The target is uL23, a protein of the bacterial large ribosomal subunit that sits beside the exit of the peptide tunnel.

Target sequence: MSKHPILIRPLVTEKLSQQMDEGRYAFIVAKDANKIEIRKAVEAMYPGVRVQKVRTMIMPGKRRRQFSRRGVAEGRTGSYKKAIVTLTPDSPRIDFFENV

The starting design was a helical minibinder of 92 residues: SEELEELRRRLRRFLRMLEEELRRVPEGDEDLRYFYEDAIEVVRETIEDPEEYVQILFHVIYGLQNIEGLPEDFQRFLRELKRFLRRYKRSQ

Predicted complex (target, then binder):
Amino acid sequence: MSKHPILIRPLVTEKLSQQMDEGRYAFIVAKDANKIEIRKAVEAMYPGVRVQKVRTMIMPGKRRRQFSRRGVAEGRTGSYKKAIVTLTPDSPRIDFFENV
Amino acid sequence: SEELEELRRRLRRFLRMLEEELRRVPEGDEDLRYFYEDAIEVVRETIEDPEEYVQILFHVIYGLQNIEGLPEDFQRFLRELKRFLRRYKRSQ
Repeated sequence: MSKHPILIRPLVTEKLSQQMDEGRYAFIVAKDANKIEIRKAVEAMYPGVRVQKVRTMIMPGKRRRQFSRRGVAEGRTGSYKKAIVTLTPDSPRIDFFENV
Repeated sequence: SEELEELRRRLRRFLRMLEEELRRVPEGDEDLRYFYEDAIEVVRETIEDPEEYVQILFHVIYGLQNIEGLPEDFQRFLRELKRFLRRYKRSQ
């Protein structure tokens, strides 16, 4: 039983929001989350929504300047798992901006 | 259509460039390796079914912007591809 949230936060940027078809939404999700867990989490968080498809992608994080001579700067890019969720056509729209 | 053929032509070039970059991923950088593998899959899927996957390509391009050290010709290609994709999507 997982105690960690599956959906960390929605990914809302002007470019991504403007380019997404209606019914498609992006989230940062737990890196160990699978597609079944993500679908269930979205449907639980947004009542009335049904998920048709989930696509996940590991995204490299933004580079930071923490150089080390030994290469021990962790090299951590702050990578994360992105989920792109396609809703069924009869699902209500998810409106992230109303609570911002 | 001419736009569809041009899209596929650009995507086949994109695929080759991504495959070359995947070969350069250092051992041990699993997250970067996973990113390139996912990106390649998306590009292949878009070649086969542009209507379904073209919008997802923008997420691939966005991820590439976080990678330092990409060849200059690849960076130029990405800017041109992004511009083309916006036109293509608008014409649909």

The site on uL23 was mostly a face of strands, bearing the basic Arg24, Lys53, Arg55 and Lys82 and the hydrophobic Met57, Ile58 and Ile84. It was bordered by a helix carrying Leu16 and Gln19 and by loops carrying Met20, Asp21, Lys31, Pro60 and Ser79. The binder met it chiefly with its second and third helices. Every structure and binding outcome described here was computed, and none was measured.

## Candidate 1: Q65K

Relative to the starting design, Q65K was predicted to favor complex formation. Neither glutamine nor lysine at this position in the binder's third helix made a lasting contact with uL23, so the contacts did not explain the gain. This candidate became the current lead.

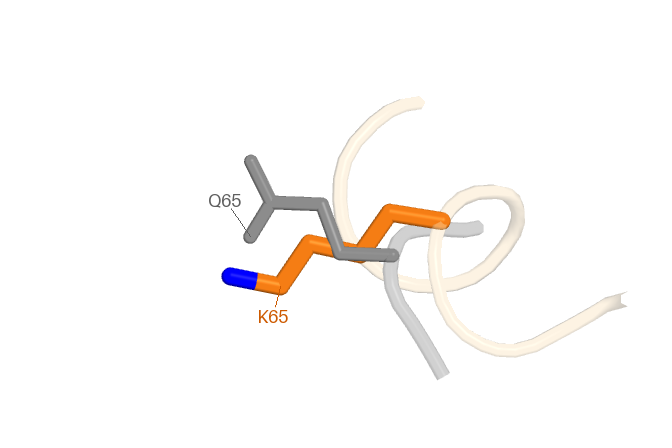
Q65K, with no target residue near enough to draw; in the close-ups, old side chains are gray, new ones orange and target residues blue. Throughout, dashed lines are the polar contacts of just the one model drawn; some don't hold up in repeat predictions, and the text doesn't count them.

## Candidate 2: D29T/Y53F/I67V

When D29T/Y53F/I67V was introduced, the modelled complex was far weaker, and the binder could not be placed reliably. Binder Asp29, in a loop, had formed a salt bridge with target Arg76, binder Tyr53 had hydrogen-bonded to target Lys53, and binder Ile67 had rested against target Pro60. Removing a charge, a hydroxyl and a methyl group together left the cause unresolved.

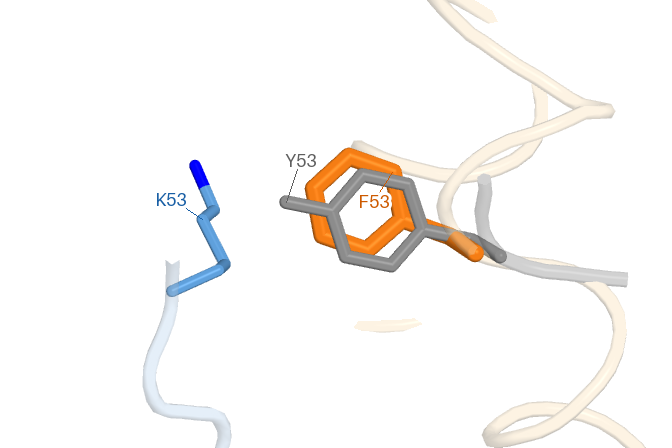
Y53F beside target Lys53, with the variant laid onto the earlier design's pose.

## Candidate 3: Y34R/E41D/E45D

Introducing Y34R/E41D/E45D into the binder's second helix increased its predicted affinity. Arg34 lay against target Ile58 as the tyrosine had, Asp41 still only grazed target Arg55, and Asp45 preserved the salt bridge to that arginine. Nearby, binder Ile56 gained packing with target Arg24, and binder His59 with target Met20. The helices may have seated more snugly, though no single mutation could be credited. All three joined Q65K in the current lead.

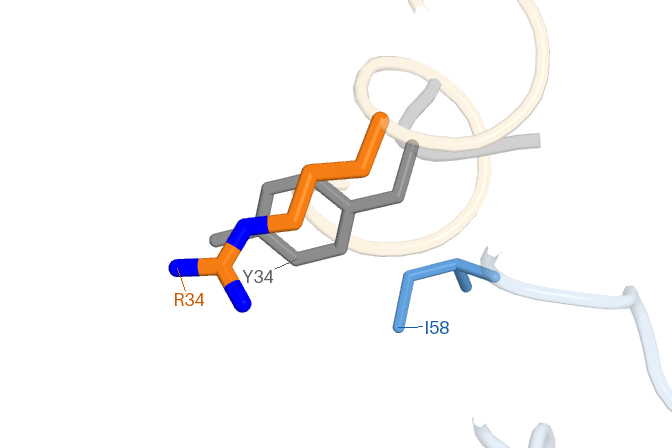
Y34R next to target Ile58.

## Candidate 4: D31N/I56L/E68D

The D31N/I56L/E68D change was predicted to hurt binding badly. Binder Asn31 still touched target Ile58 but gave up the salt bridge to Lys31 and the contact with Ser79. Binder Leu56 reached target Arg55 but no longer Arg24 or Ile84, while Asp68, in a binder loop, merely brushed target Arg63. Binder Asn66 also lost its hydrogen bond to the target's Pro60 backbone. Lost charge pairing and poorer packing were both plausible causes.

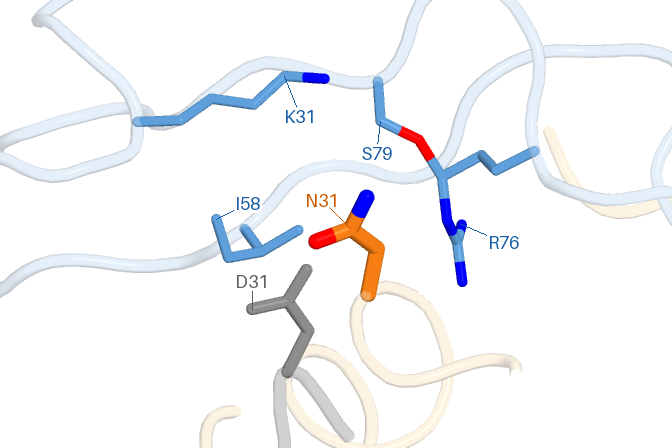
D31N among target Lys31, Ile58, Arg76 and Ser79.

## Candidate 5: K89V

As a result of K89V, much predicted affinity was lost. Lys89, on the binder's fourth helix, had only skimmed target Asp21, and valine made no stable contact. Binder Gln55, however, lost its hydrogen bonds and packing with Asp21. The lysine may have supported that polar edge of the interface, perhaps by offsetting the aspartate's charge.

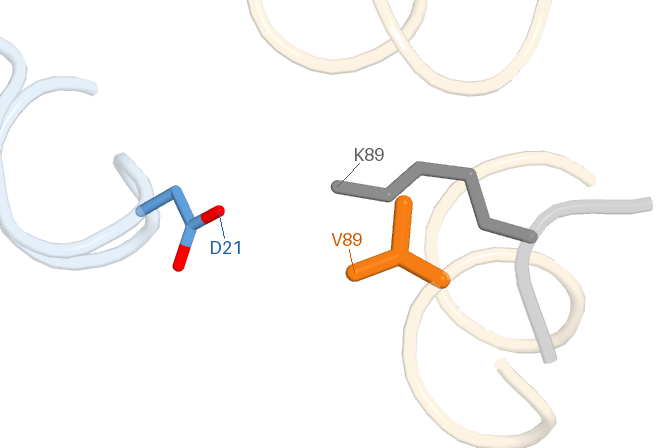
K89V near target Asp21.

## Candidate 6: E52S

Relative to the current lead, E52S seemed to leave predicted complex formation unaffected. Serine, in the binder's third helix, kept the backbone hydrogen bond to target Arg24 and traded the salt bridge there for a hydrogen bond to target Lys53, which binder Tyr53 no longer made. The salt bridge thus appeared dispensable, but the lead kept Glu52.

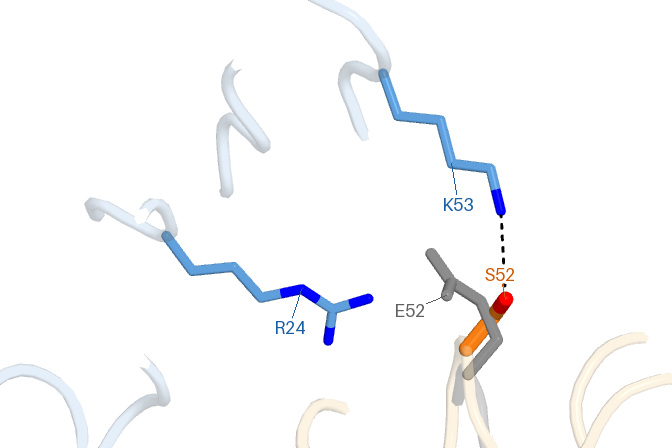
E52S with target Arg24 and Lys53.

## Candidate 7: V42E

With V42E introduced, the modelled complex was about as tight as before. Glutamate retained the valine's packing against target Arg55 and added a salt bridge. That arginine was already paired with binder Asp45, so another acid may have had little to offer. The mutation was not retained.

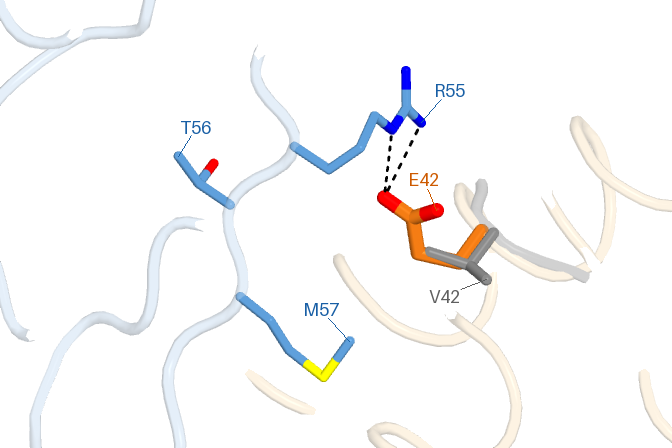
V42E facing target Arg55, Thr56 and Met57.

## Candidate 8: F35H/Q55E/Y62W

Introducing F35H/Q55E/Y62W sharply decreased predicted affinity, and no dependable binding geometry emerged. Binder Phe35 had covered target Met57, Ile58 and Pro60, binder Gln55 had hydrogen-bonded to target Gln19 and Asp21, and binder Tyr62 had leaned on target Leu16. A polar ring on a hydrophobic patch, an acid beside Asp21 or a bulkier ring at Leu16 could each have been responsible.

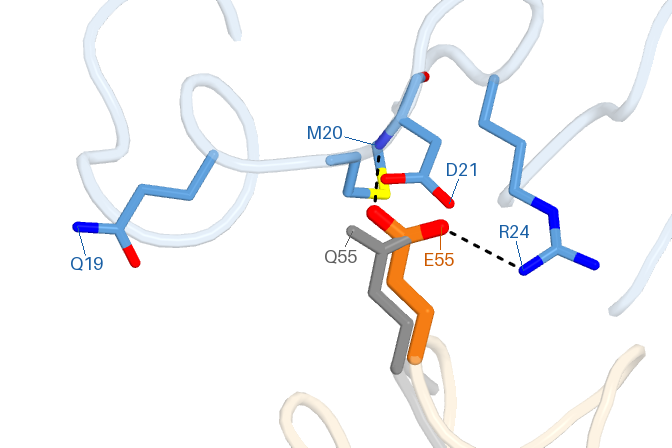
Q55E among target Gln19, Met20, Asp21 and Arg24.

## Candidate 9: D31E/D41E/E52V

The D31E/D41E/E52V change severely hurt predicted binding and left the binder's placement uncertain. It lengthened the binder's Asp31, which had paired with target Lys31, restored the original glutamate at the peripheral position 41, and removed the charge facing target Arg24. Serine had been tolerated at binder position 52, but valine is less polar and less suited to a helix, so it remained a suspect too.

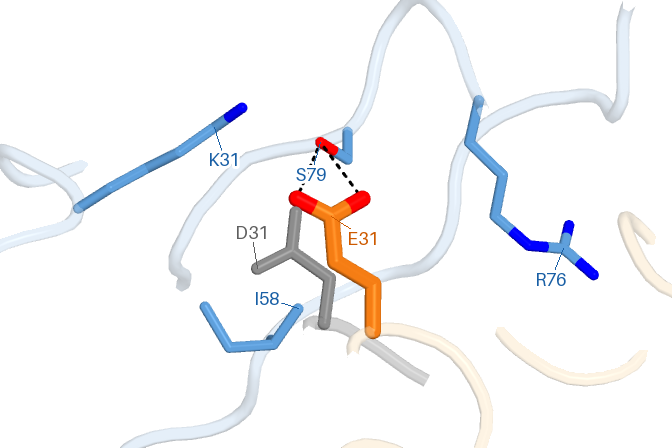
D31E with target Lys31, Ile58, Arg76 and Ser79.

## Candidate 10: I56Q

As a result of I56Q, predicted affinity was lost. Binder Ile56 had fitted among target Arg24, Arg55 and Ile84, whereas glutamine engaged only Arg55, adding a hydrogen bond. Binder Gln55 and His59 also came away from target Met20. The new polar bond apparently could not repay the hydrophobic packing it displaced.

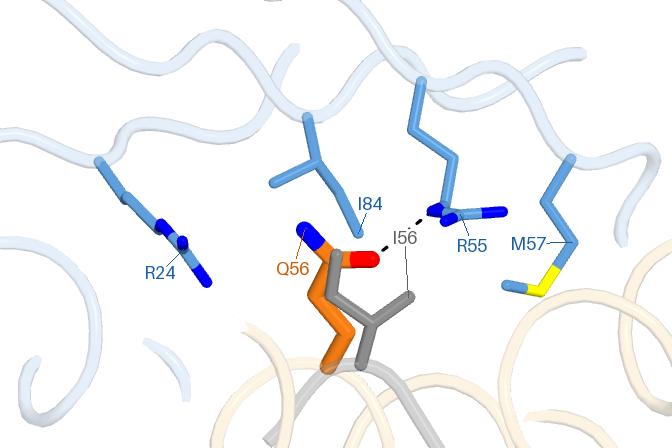
I56Q among target Arg24, Arg55, Met57 and Ile84.

## Candidate 11: D31E/V54I/V60I

Relative to the current lead, D31E/V54I/V60I strongly disfavored the modelled complex. Binder Glu31 kept the salt bridge to target Lys31 and hydrogen-bonded to Ser79, but left Ile58. Binder position 54 stayed out of contact. Although larger than valine, binder Ile60 scarcely reached target Met57, and binder Phe35 lost that methionine as well. The hydrophobic center appeared to have loosened, through which mutation was unclear.

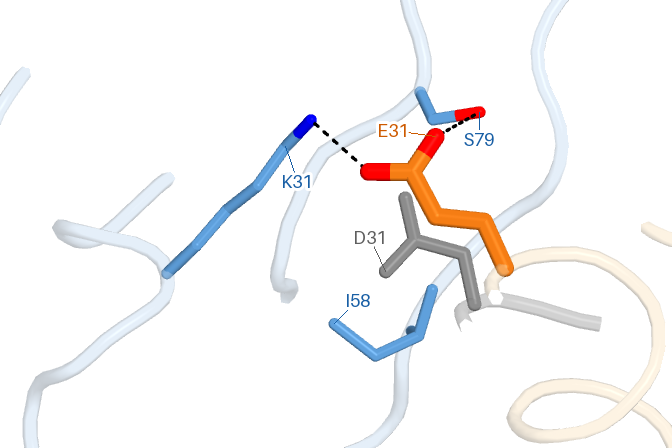
D31E beside target Lys31, Ile58 and Ser79.

## Candidate 12: N66Q

When N66Q was introduced, the predicted complex was essentially no different in strength. Asn66, late in the binder's third helix, had hydrogen-bonded to the backbone of target Pro60, and the longer glutamine reached that of Arg63 instead. One bond to this loop seemed as useful as the other, and the lead kept asparagine.

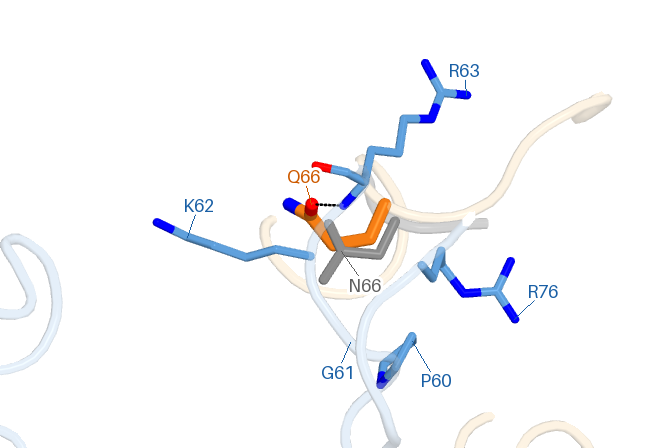
N66Q along target Pro60, Gly61, Lys62 and Arg63, with Arg76 also drawn.

## Candidate 13: F35L

Introducing F35L greatly decreased the binder's predicted affinity, leaving no credible docked arrangement. The phenylalanine had spanned target Met57, Ile58 and Pro60. Leucine is also hydrophobic, so the size and flat face of the ring probably mattered. This suggested that F35H could have sufficed to undermine candidate 8.

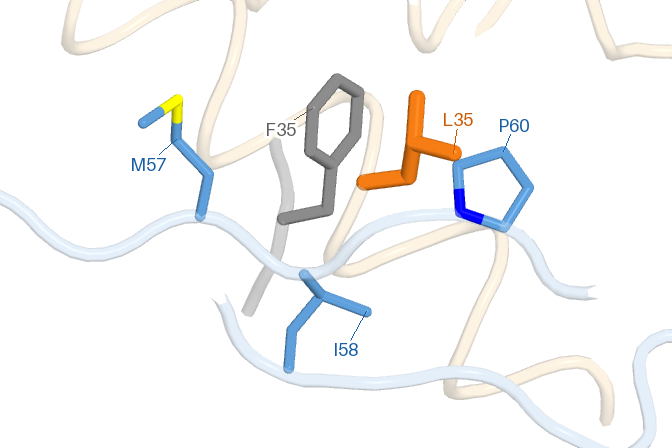
F35L against target Met57, Ile58 and Pro60.

## Candidate 14: D31E

The D31E change alone was predicted to hurt binding severely. The salt bridge to target Lys31 survived and a hydrogen bond to Ser79 formed, but packing against Ile58 and Ser79 disappeared. With charge unchanged, the extra methylene presumably spoiled a close fit. This mutation could therefore have accounted for the losses in candidates 9 and 11.

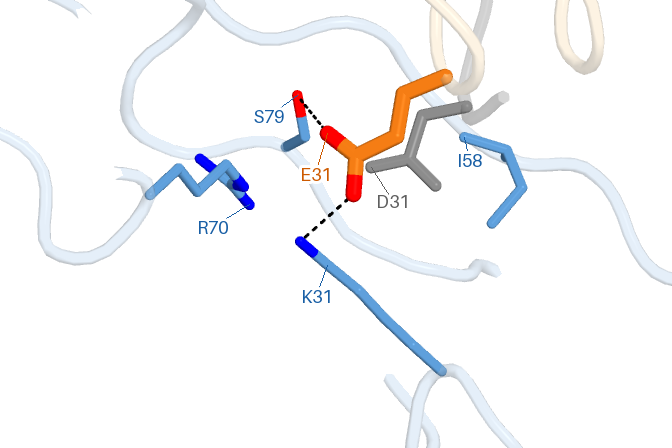
D31E with target Lys31, Ile58, Arg70 and Ser79.

## Candidate 15: D45L

As a result of D45L, the binder lost predicted affinity. Its Asp45 had formed a salt bridge with target Arg55, which leucine hardly reached. Since both glutamate and aspartate had made this pairing, the position seemed to call for an acid.

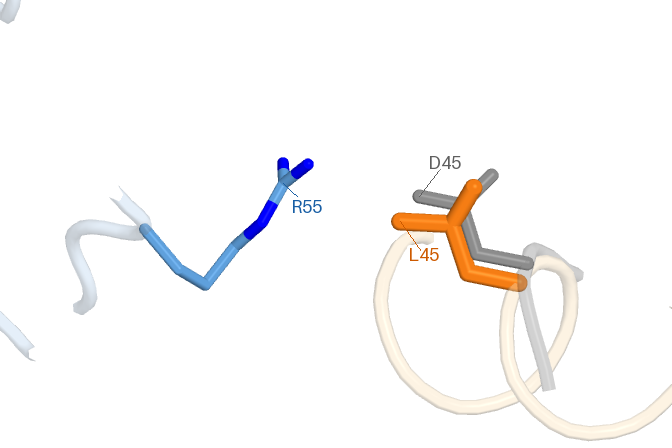
D45L opposite target Arg55.

## Candidate 16: E52R

Relative to the current lead, E52R seemed to disfavor complex formation in the model. Arginine kept the backbone hydrogen bond to target Arg24 and found another to target Gln52, but placed its positive charge close to Arg24. Binder Tyr53 again lost its bond to target Lys53. As serine had shed that bond and the salt bridge harmlessly, repulsion was the likelier explanation.

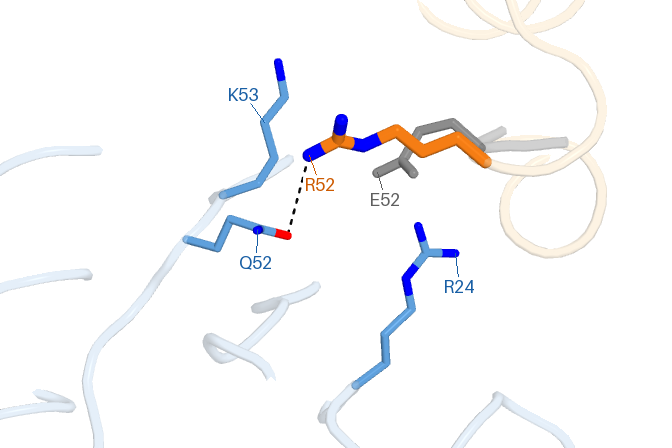
E52R near target Arg24, Gln52 and Lys53.

## Candidate 17: I67D

When I67D was introduced, the computed complex was neither appreciably tighter nor weaker. The binder's loop lost its contact with target Pro60, but binder Leu32 picked up packing on that proline, possibly compensating. Binder Ile56 lost target Arg24, as it had in both neutral and harmful candidates, so that contact was a poor guide to outcome. The lead kept Ile67.

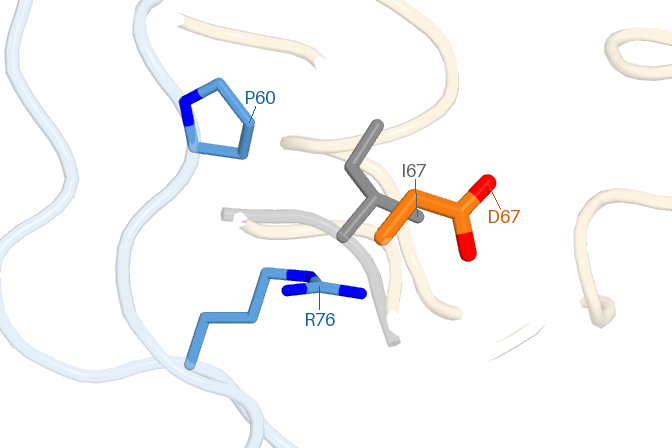
I67D near target Pro60 and Arg76.

## Candidate 18: D31Y

Introducing D31Y decreased predicted affinity, though less than D31E had. Tyrosine lay against target Lys31, Ile58 and Ser79 but could form no salt bridge. Tyrosine thus kept the packing without the charge, and glutamate the charge without the packing. Aspartate was probably preferred because it supplied both.

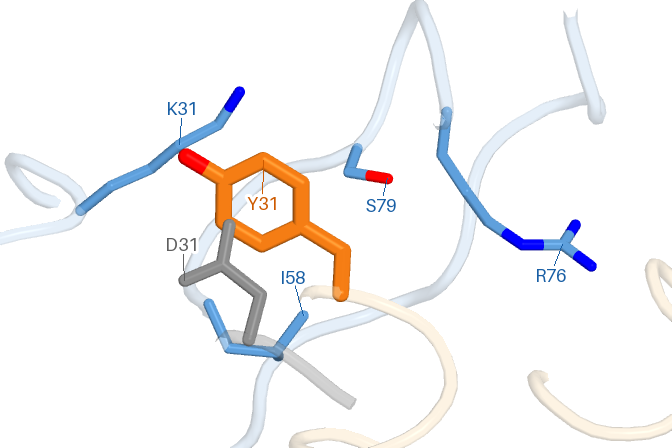
D31Y among target Lys31, Ile58, Arg76 and Ser79.

## The final design and what uL23 wants

The best design was candidate 3, carrying Y34R/E41D/E45D/Q65K. It was predicted to bind far better than the starting design, with a confidently modelled interface.

Final sequence: SEELEELRRRLRRFLRMLEEELRRVPEGDEDLRRFYEDAIDVVRDTIEDPEEYVQILFHVIYGLKNIEGLPEDFQRFLRELKRFLRRYKRSQ

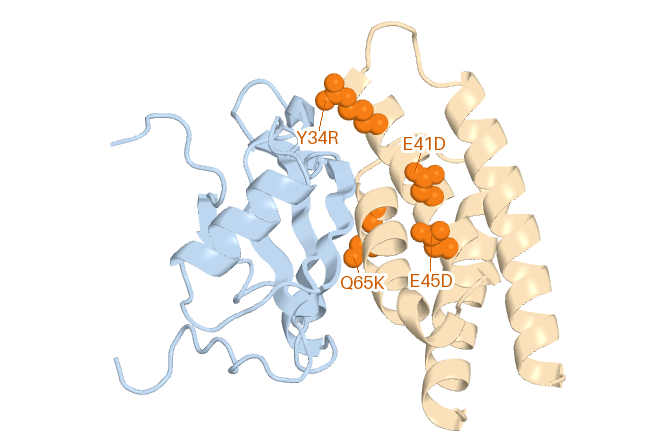
The final complex, with the target pale blue, the binder pale orange and side chains that differ from the start as orange spheres.

The predictions favored a well-fitted hydrophobic center: binder Phe35 over target Met57, Ile58 and Pro60, and binder Ile56 against target Arg55 and Ile84. Around it they favored acids facing the target's basic residues, specifically the short aspartate at binder position 31 for Lys31 and a carboxylate at position 45 for Arg55. Binder Lys89 was worth keeping, apparently to support binder Gln55 at target Asp21. Lys65 helped without an evident contact, and Arg34, Asp41 and Asp45 were shown to help only as a set. Binder Asp38 and His59 hydrogen-bonded to the target's Ile58 backbone and Lys82, respectively, but were never varied.

Binder positions 42, 52, 66 and 67 each accepted a polar replacement without predicted gain. The models argued against a smaller side chain at binder position 35, a polar one at 56, a longer or uncharged one at 31, a hydrophobic one at 45 or 89, and a positive charge facing target Arg24.